The starting design was a 126-residue nanobody set against a helical patch and adjoining loops of a bacterial RNA-binding S4 domain-containing protein. All structures and binding outcomes here were predicted, not measured.

Target sequence: MEIKIKGDYITLSQILKLSGAASTGGEAKFMILDGRVRVNGRIVNQRNMKIFSGDIVEVDDGVRIKAL

Starting nanobody: EVQLVESGGGLVQPGGSLRLSCAASGRTDNIVVMAWYRQAPGKGRELVAGITSDGSLQYADSVKGRFTISRDNAKNTLYLQMNSLRPEDTAVYYCVATPLVYDPRAPEGYSIVRYWGQGTLVTVSS

This is the structural model for those sequences.
């Protein structure tokens, strides 16, 4: 799926919520800390990581998000 | 590394209850998540419930109101109280711990490693 970013970046938690991969900020936090989220192929632990246009966010249950 | 040993599984009738335990040992000081996953025959693993180091909780929709996750920090033990059990809850239940591991090659100096227990079978059947 593709998500258009308003402004320079979106945080990892915000893009997970905006995409519907997480229903709440708490769910997004849990997904990230549980090691289920990759950014550009790397598992990350930073909820406030900046996601720029061109970045790929993946959740291990098959959701793939391209930031535009 | 972290070792996880699950217990408390068994055979129970529909509507019954079980309490699962997961004893954690080894390097338990940087665990940021502990969780229960389950795998039914012929299906993938799914999150059942999880707890973060700051106490935030997460439950799968299918178990909300019936299952309760908790942690006893003094015993390094994670629990899952399962009430109102249904045949569709039949699965192997796995304890999972997710520590941050020092890694000087990683950009943040840590990498995420997930440790799994051997699983405990829960069968809900008449």
């Amino acid at each position: 799926m593709e998500i258009k970013i308003k402004g320079d970046y979106i945080t990892l938690s915000q893009i997970l919520k905006l995409s519907g991969a997480a229903s709440t900020g708490g769910e997004a936090k849990f997904m990230i800390l549980d090691g289920r989220v990759r950014v550009n192929g790397r598992i990350v632990n930073q909820r406030n990581m900046k996601i720029f246009s061109g970045d790929i966010v993946e959740v291990d249950d098959g959701v793939r998000i391209k930031a535009l | 590394e972290v070792q996880l040993v699950e217990s408390g599984g068994g055979l129970v009738q529909p509507g019954g209850s079980l309490r699962l335990s997961c004893a954690a040992s080894g390097r338990t000081d940087n665990i940021v998540v502990m969780a229960w996953y389950r795998q039914a025959p012929g299906k993938g693993r799914e999150l059942v419930a999880g707890i973060t180091s700051d106490g935030s909780l997460q439950y799968a929709d299918s178990v909300k109101g019936r299952f309760t996750i908790s942690r006893d920090n003094a015993k390094n033990t994670l629990y899952l109280q399962m009430n109102s059990l249904r045949p569709e809850d039949t699965a192997v239940y796995y304890c999972v711990a997710t520590p941050l591991v020092y890694d000087p090659r990683a950009p943040e100096g840590y990498s995420i490693v997930r440790y799994w227990g051997q699983g405990t079978l829960v069968t809900v059947s008449s």

Numbering runs sequentially along each chain, following no antibody scheme. The binder's Val33, Leu47, Thr52 and Gln58 surrounded target Phe30, while its Asp54 and Ser56 engaged target Lys29. Target Asp34 took hydrogen bonds from the binder's Tyr37 and Thr98 and a salt bridge from its Arg114. CDR3 also lay along the target loop from Arg42 to Gln46. This design was the first reference, meaning the best so far, on which each new design was built and judged.

## Design 1: positions 32 and 58

Per the model, p.Val32Ala with p.Gln58Arg moved binding downward from the reference. Binder Val32 had only grazed target Leu33, whereas Gln58 had rested against target Glu27 and Phe30. Arginine might seem a natural partner for that glutamate, but no reliable pose emerged, and neither substitution could be blamed alone.

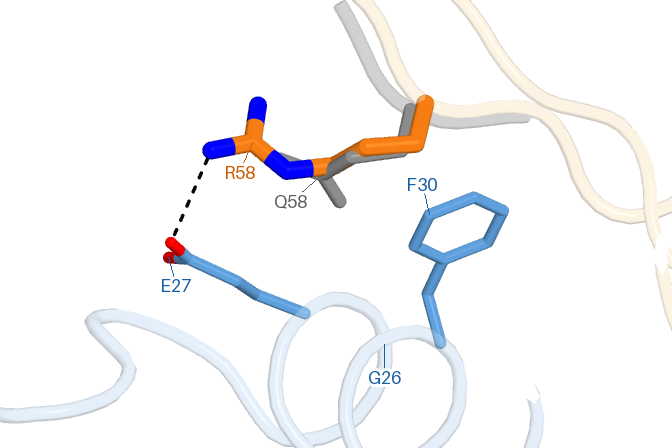
The p.Gln58Arg site, with the old side chain gray, the new one orange, and target Gly26, Glu27 and Phe30 blue. These views use one predicted model apiece and draw its polar contacts as dashes; the text counts only contacts that most of the models share.

## Design 2: positions 52 and 114

A binder carrying p.Thr52Asp and p.Arg114Lys was predicted to hold roughly steady in affinity, so the reference stayed. Binder position 52 traded packing against target Phe30 and Leu33 for a salt bridge to Lys29, which lost its hydrogen bond from binder Ser56. The new lysine kept arginine's bonds to target Asp34 but not to Asp60. Gains and losses may have cancelled.

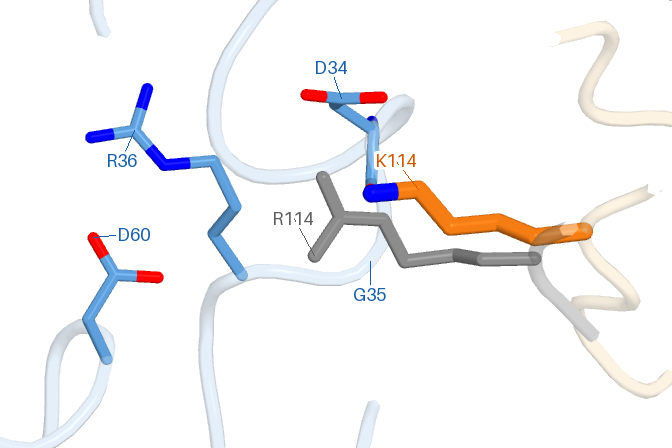
The p.Arg114Lys site beside target Asp34, Gly35, Arg36 and Asp60.

## Design 3: position 114

With p.Arg114Glu, predicted affinity fell. The arginine had formed salt bridges with target Asp34 and Asp60. The variant could not be placed with confidence, but an acid facing those carboxylates would probably be repelled, which fits the apparent tolerance of lysine.

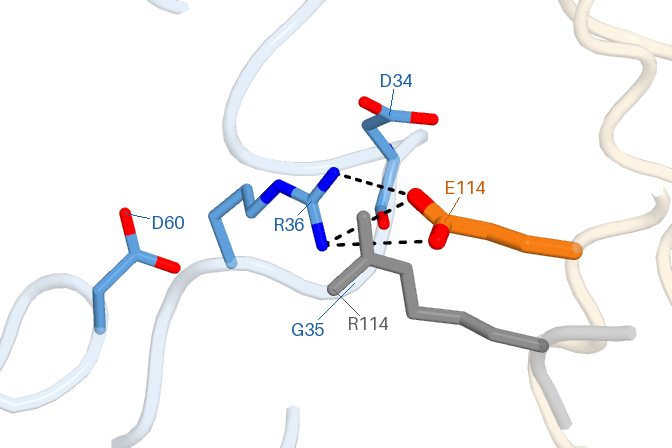
The p.Arg114Glu site with target Asp34, Arg36 and Asp60.

## Design 4: positions 52 and 54

After p.Thr52Arg and p.Asp54Gly, computed binding was reduced. Binder Thr52 had lain against target Phe30 and Leu33, and binder Asp54 had paired with target Lys29. Removing an acid while adding a positive charge near that lysine was plausibly unfavorable, though the new pose was too uncertain to confirm this.

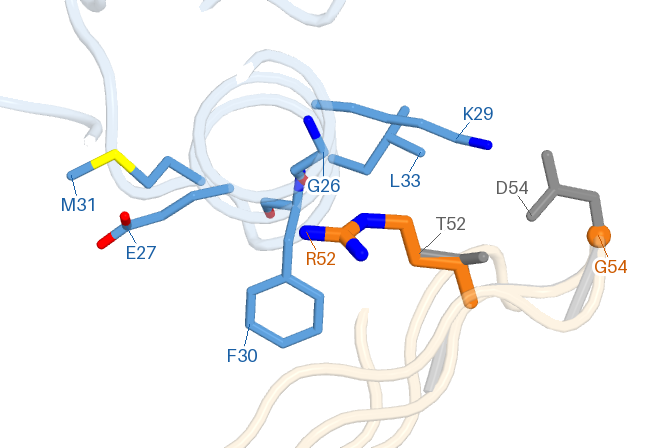
The p.Thr52Arg and p.Asp54Gly variant laid onto the reference pose, near target Lys29, Phe30 and Leu33.

## Design 5: positions 33 and 112

Given p.Val33His and p.Ile112Tyr, the model expected diminished binding. The valine had contacted target Phe30, Leu33 and Asp34, and the isoleucine target Gly35, Ile43 and Asn45. Either larger, more polar ring may have fitted poorly where an aliphatic side chain had sat. No dependable structure was available to distinguish them.

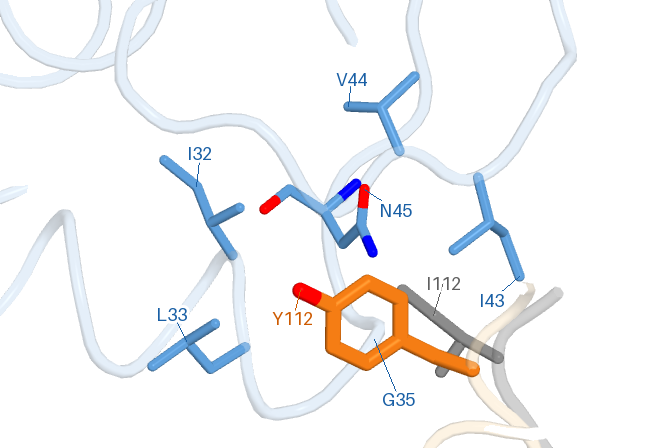
The p.Ile112Tyr site overlaid on the reference pose, with target Leu33, Gly35, Ile43 and Asn45.

## Design 6: position 58

Modelled binding moved downward after p.Gln58Tyr. The glutamine had packed against target Glu27 and Phe30, and the variant had no well-defined pose. An aromatic neighbor does not guarantee useful stacking, and the rigid ring may have needed more room than this site offered.

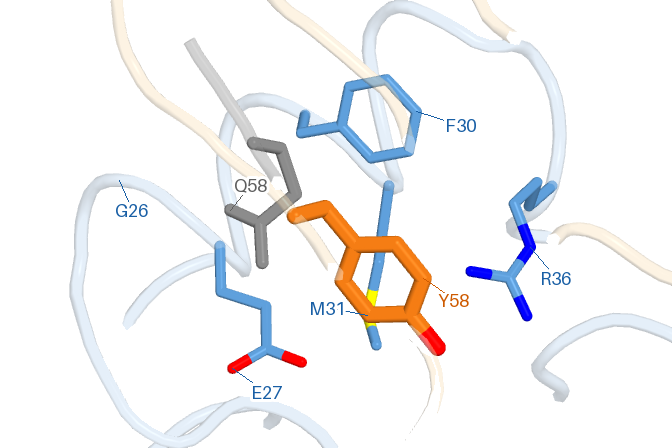
The p.Gln58Tyr site with target Glu27, Phe30 and Met31.

## Design 7: position 50

Affinity was expected to fall when the binder carried p.Gly50Asn. The glycine had just brushed target Phe30. The new arrangement was unresolved, but the lack of a side chain may have been what left space for the target's ring.

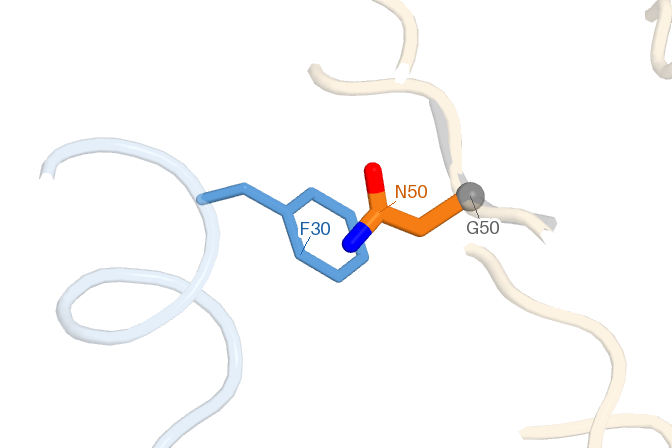
The p.Gly50Asn variant superimposed on the reference pose beside target Phe30.

## Design 8: positions 52 and 107

With p.Thr52Tyr and p.Pro107Tyr, computed affinity dropped, leaving the starting design as the reference. The threonine had touched target Phe30 and Leu33, and the proline target Arg42. Crowding in CDR2 or a less constrained CDR3 could have been responsible, but there was no trustworthy pose to inspect.

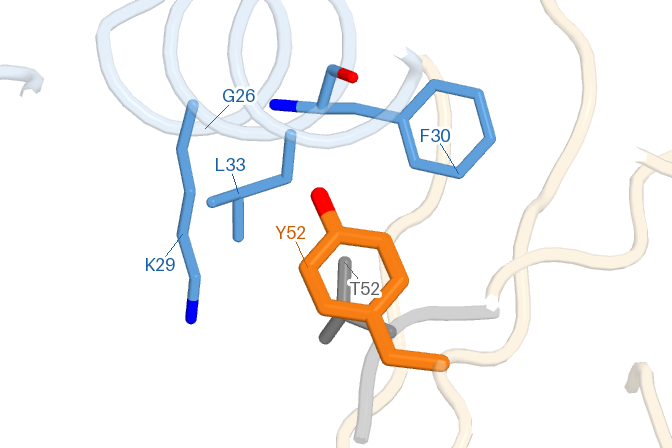
The p.Thr52Tyr site with target Gly26, Lys29, Phe30 and Leu33.

## Design 9: positions 108 and 111

Predicted binding improved after p.Glu108Asn and p.Ser111Thr, and both entered the reference. Binder position 108 still packed against target Gln46 but switched its hydrogen bond from Gln46 to Asn45, perhaps a better match for a short, neutral amide. Binder Thr111 lightly touched target Ile43, where serine had made no steady contact. Some packing against target Leu33, Arg42 and Ile43 was lost elsewhere, while binder Ile112 newly reached target Leu33. Neither substitution could be credited separately.

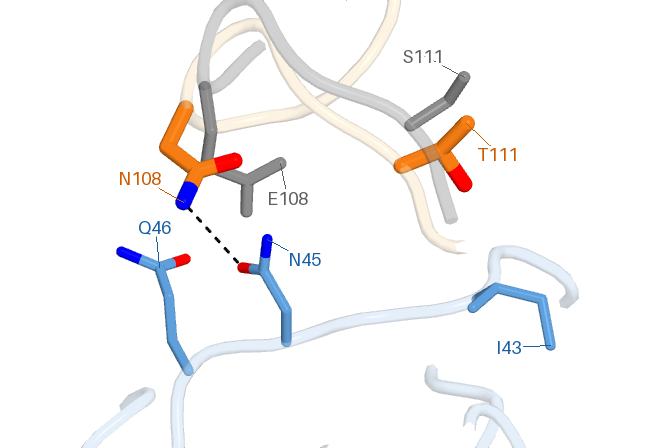
The p.Glu108Asn and p.Ser111Thr sites with target Ile43, Asn45 and Gln46.

## Design 10: position 52

Given p.Thr52Val, the model expected improved binding, and this design became the reference. Both side chains packed against target Phe30, so no new contact explained the gain. Valine keeps threonine's shape but replaces its hydroxyl with a methyl, which probably suited the nonpolar ring better.

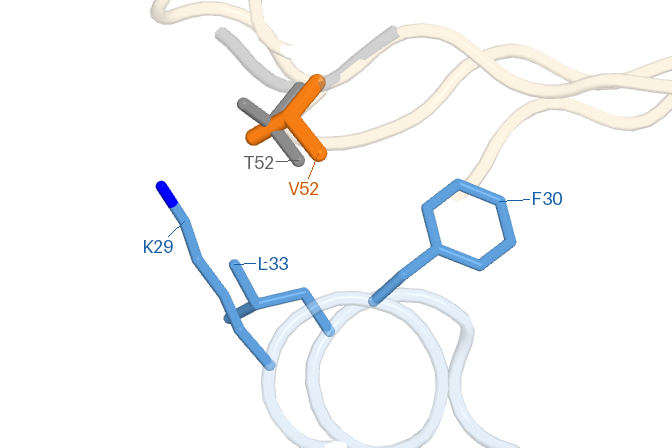
The p.Thr52Val site with target Lys29, Phe30 and Leu33.

## Design 11: position 106

Per the model, p.Ala106Gly moved binding neither up nor down appreciably, and it was not kept. Neither residue made steady contact with the target. The backbone of binder Arg105 gained a hydrogen bond to target Arg42, a benefit possibly offset by glycine's added flexibility.

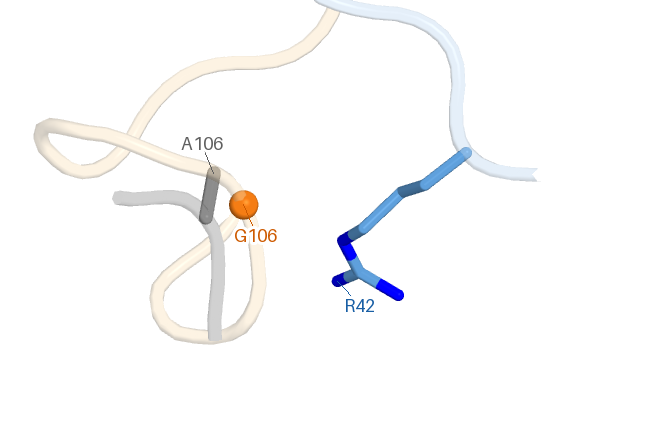
The p.Ala106Gly site and target Arg42.

## Design 12: positions 56 and 112

For a binder carrying p.Ser56Asp and p.Ile112Leu, predicted affinity rose sharply, and both joined the reference. The serine had by then only skimmed target Lys29, whereas aspartate formed a salt bridge to it. Leucine kept isoleucine's contacts with target Leu33, Gly35 and Asn45, and binder Thr98 regained a hydrogen bond to target Asp34. The charge pair was the most obvious change, but this design alone could not apportion the gain.

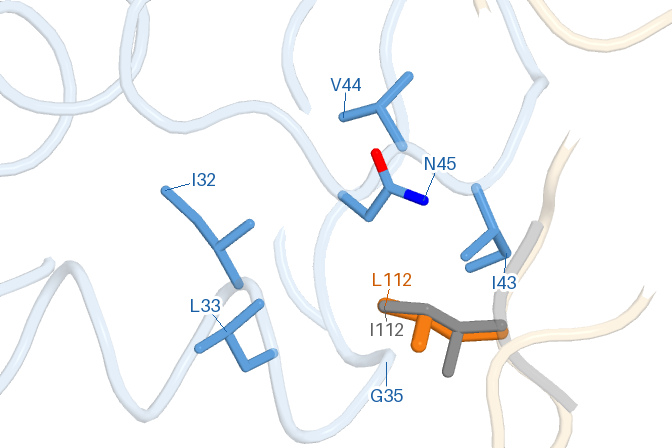
The p.Ile112Leu site with target Leu33, Gly35 and Asn45.

## Design 13: position 33

With p.Val33Trp, modelled affinity fell steeply. Tryptophan retained valine's contacts with target Phe30, Leu33 and Asp34 and added a hydrogen bond to Asp34, while CDR2 gained some packing. However, binder Leu47 lost target Phe30, binder Gln58 lost target Glu27, and binder Thr98 lost its hydrogen bond to target Asp34. The bulky indole seems to have made its contacts at the expense of the surrounding fit.

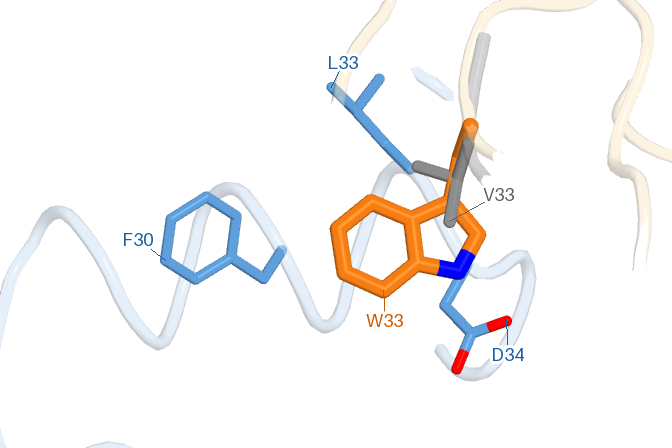
The p.Val33Trp site with target Phe30, Leu33 and Asp34.

## Design 14: positions 56 and 114

After p.Asp56Lys and p.Arg114Trp, computed binding was greatly reduced. The original residues had formed salt bridges with target Lys29 and Asp34, respectively. The model settled on no convincing pose. Repulsion between lysines and a bulky, uncharged ring beside the target's acid were both plausible causes.

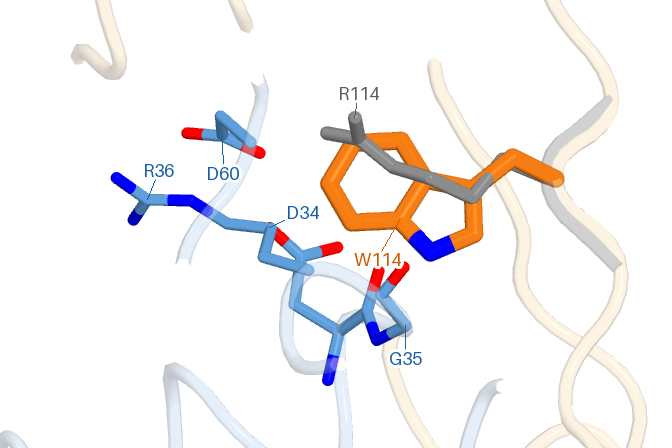
The p.Arg114Trp site laid onto the reference pose, with target Asp34, Gly35 and Asp60.

## Design 15: position 52

Given p.Val52Ile, the model expected essentially unaltered binding, so valine stayed. Isoleucine extended the packing from target Phe30 to Lys29 and Leu33. The site apparently accepted a slightly larger hydrophobic group without rewarding it.

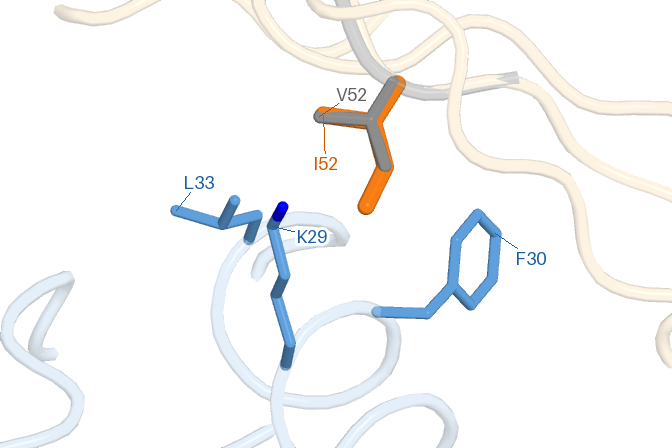
The p.Val52Ile site with target Lys29, Phe30 and Leu33.

## Design 16: position 112

Predicted binding moved far downward after the reversion p.Leu112Ile. Both isomers touched target Leu33, Gly35 and Asn45, but the hydrogen bond from binder Thr98 to target Asp34 disappeared again. Because binder Asp56 remained, this isolated leucine as important to the reference. Isoleucine branches closer to the backbone and may have shifted how CDR3 sat.

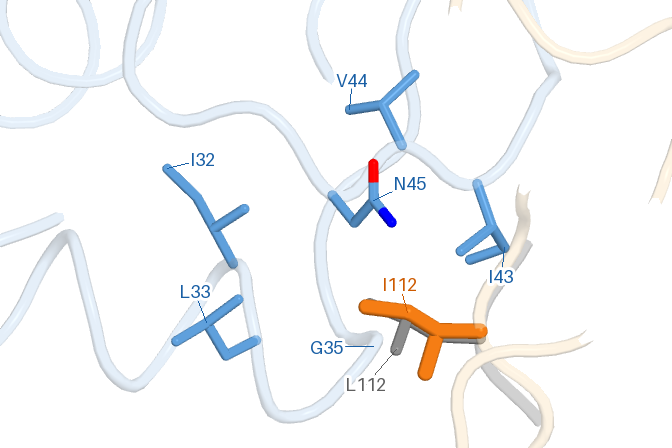
The p.Leu112Ile site with target Leu33, Gly35 and Asn45.

## Design 17: positions 56 and 111

A binder carrying p.Asp56Met and p.Thr111Met was predicted to lose affinity. Binder Met56 replaced the salt bridge with packing against target Gly26, Lys29 and Phe30, while Met111 gave up threonine's faint touch on target Ile43. Binder Asn108 also lost target Asn45 and Gln46. New bonds elsewhere, to target Asp60 and the Asp34 backbone, apparently did not compensate, and either substitution could have driven the decline.

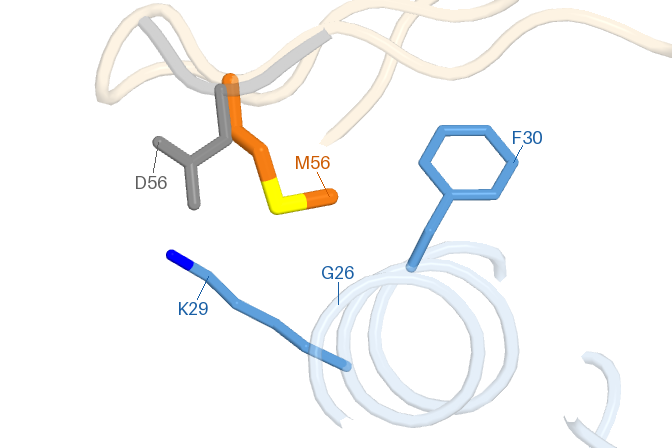
The p.Asp56Met site with target Gly26, Lys29 and Phe30.

## Design 18: positions 52 and 112

With p.Val52Glu and p.Leu112Gln, modelled affinity fell by a wide margin. The valine had lain against target Phe30, and the leucine against target Leu33, Gly35 and Asn45. The variant's placement was uncertain, but polar groups are costly to bury without partners, which could have mattered at either site.

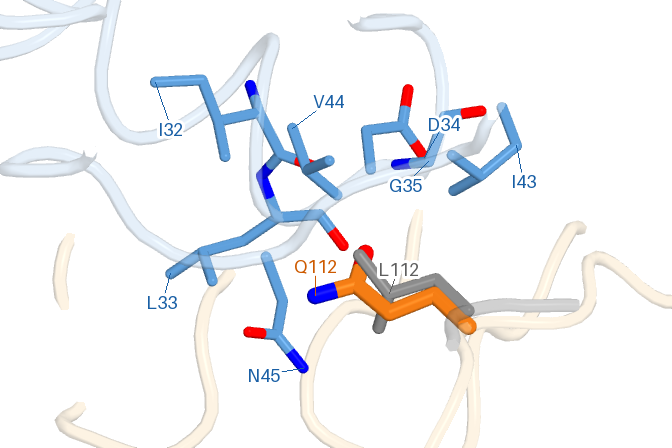
The p.Leu112Gln site overlaid on the reference pose, with target Leu33, Gly35 and Asn45.

## What the predictions favored

Design 12 was the best overall, with far better predicted binding than the start and a confidently modelled interface. It carried p.Thr52Val, p.Ser56Asp, p.Glu108Asn, p.Ser111Thr and p.Ile112Leu.

Final nanobody: EVQLVESGGGLVQPGGSLRLSCAASGRTDNIVVMAWYRQAPGKGRELVAGIVSDGDLQYADSVKGRFTISRDNAKNTLYLQMNSLRPEDTAVYYCVATPLVYDPRAPNGYTLVRYWGQGTLVTVSS

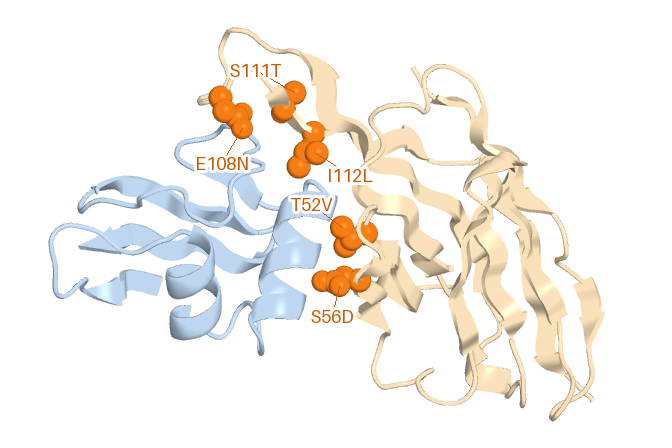
The final complex, with the target pale blue, the binder pale orange, and side chains differing from the start as orange spheres.

Around target Phe30 and Leu33, the predictions favored modest aliphatic side chains on the binder: Val33, Leu47 and valine or isoleucine at 52, with Gly50 and Gln58 preserved. At binder position 112, against target Leu33, Gly35 and Asn45, they strongly preferred leucine to isoleucine.

They also favored complementary polar partners. The binder's Asp54 and Asp56 met target Lys29, while its Tyr37, Thr98 and a positive side chain at 114 held target Asp34. Binder Asn108, introduced together with Thr111, engaged target Asn45 and Gln46.

The predictions argued against large rings at binder positions 33 and 58, asparagine at 50 and an acid at 114. Paired substitutions also cast doubt on bulk at 52, polar groups at 112 and removal of the acids facing target Lys29. Extra contacts alone were a poor guide, and the favored designs kept close-fitting side chains and matched charges.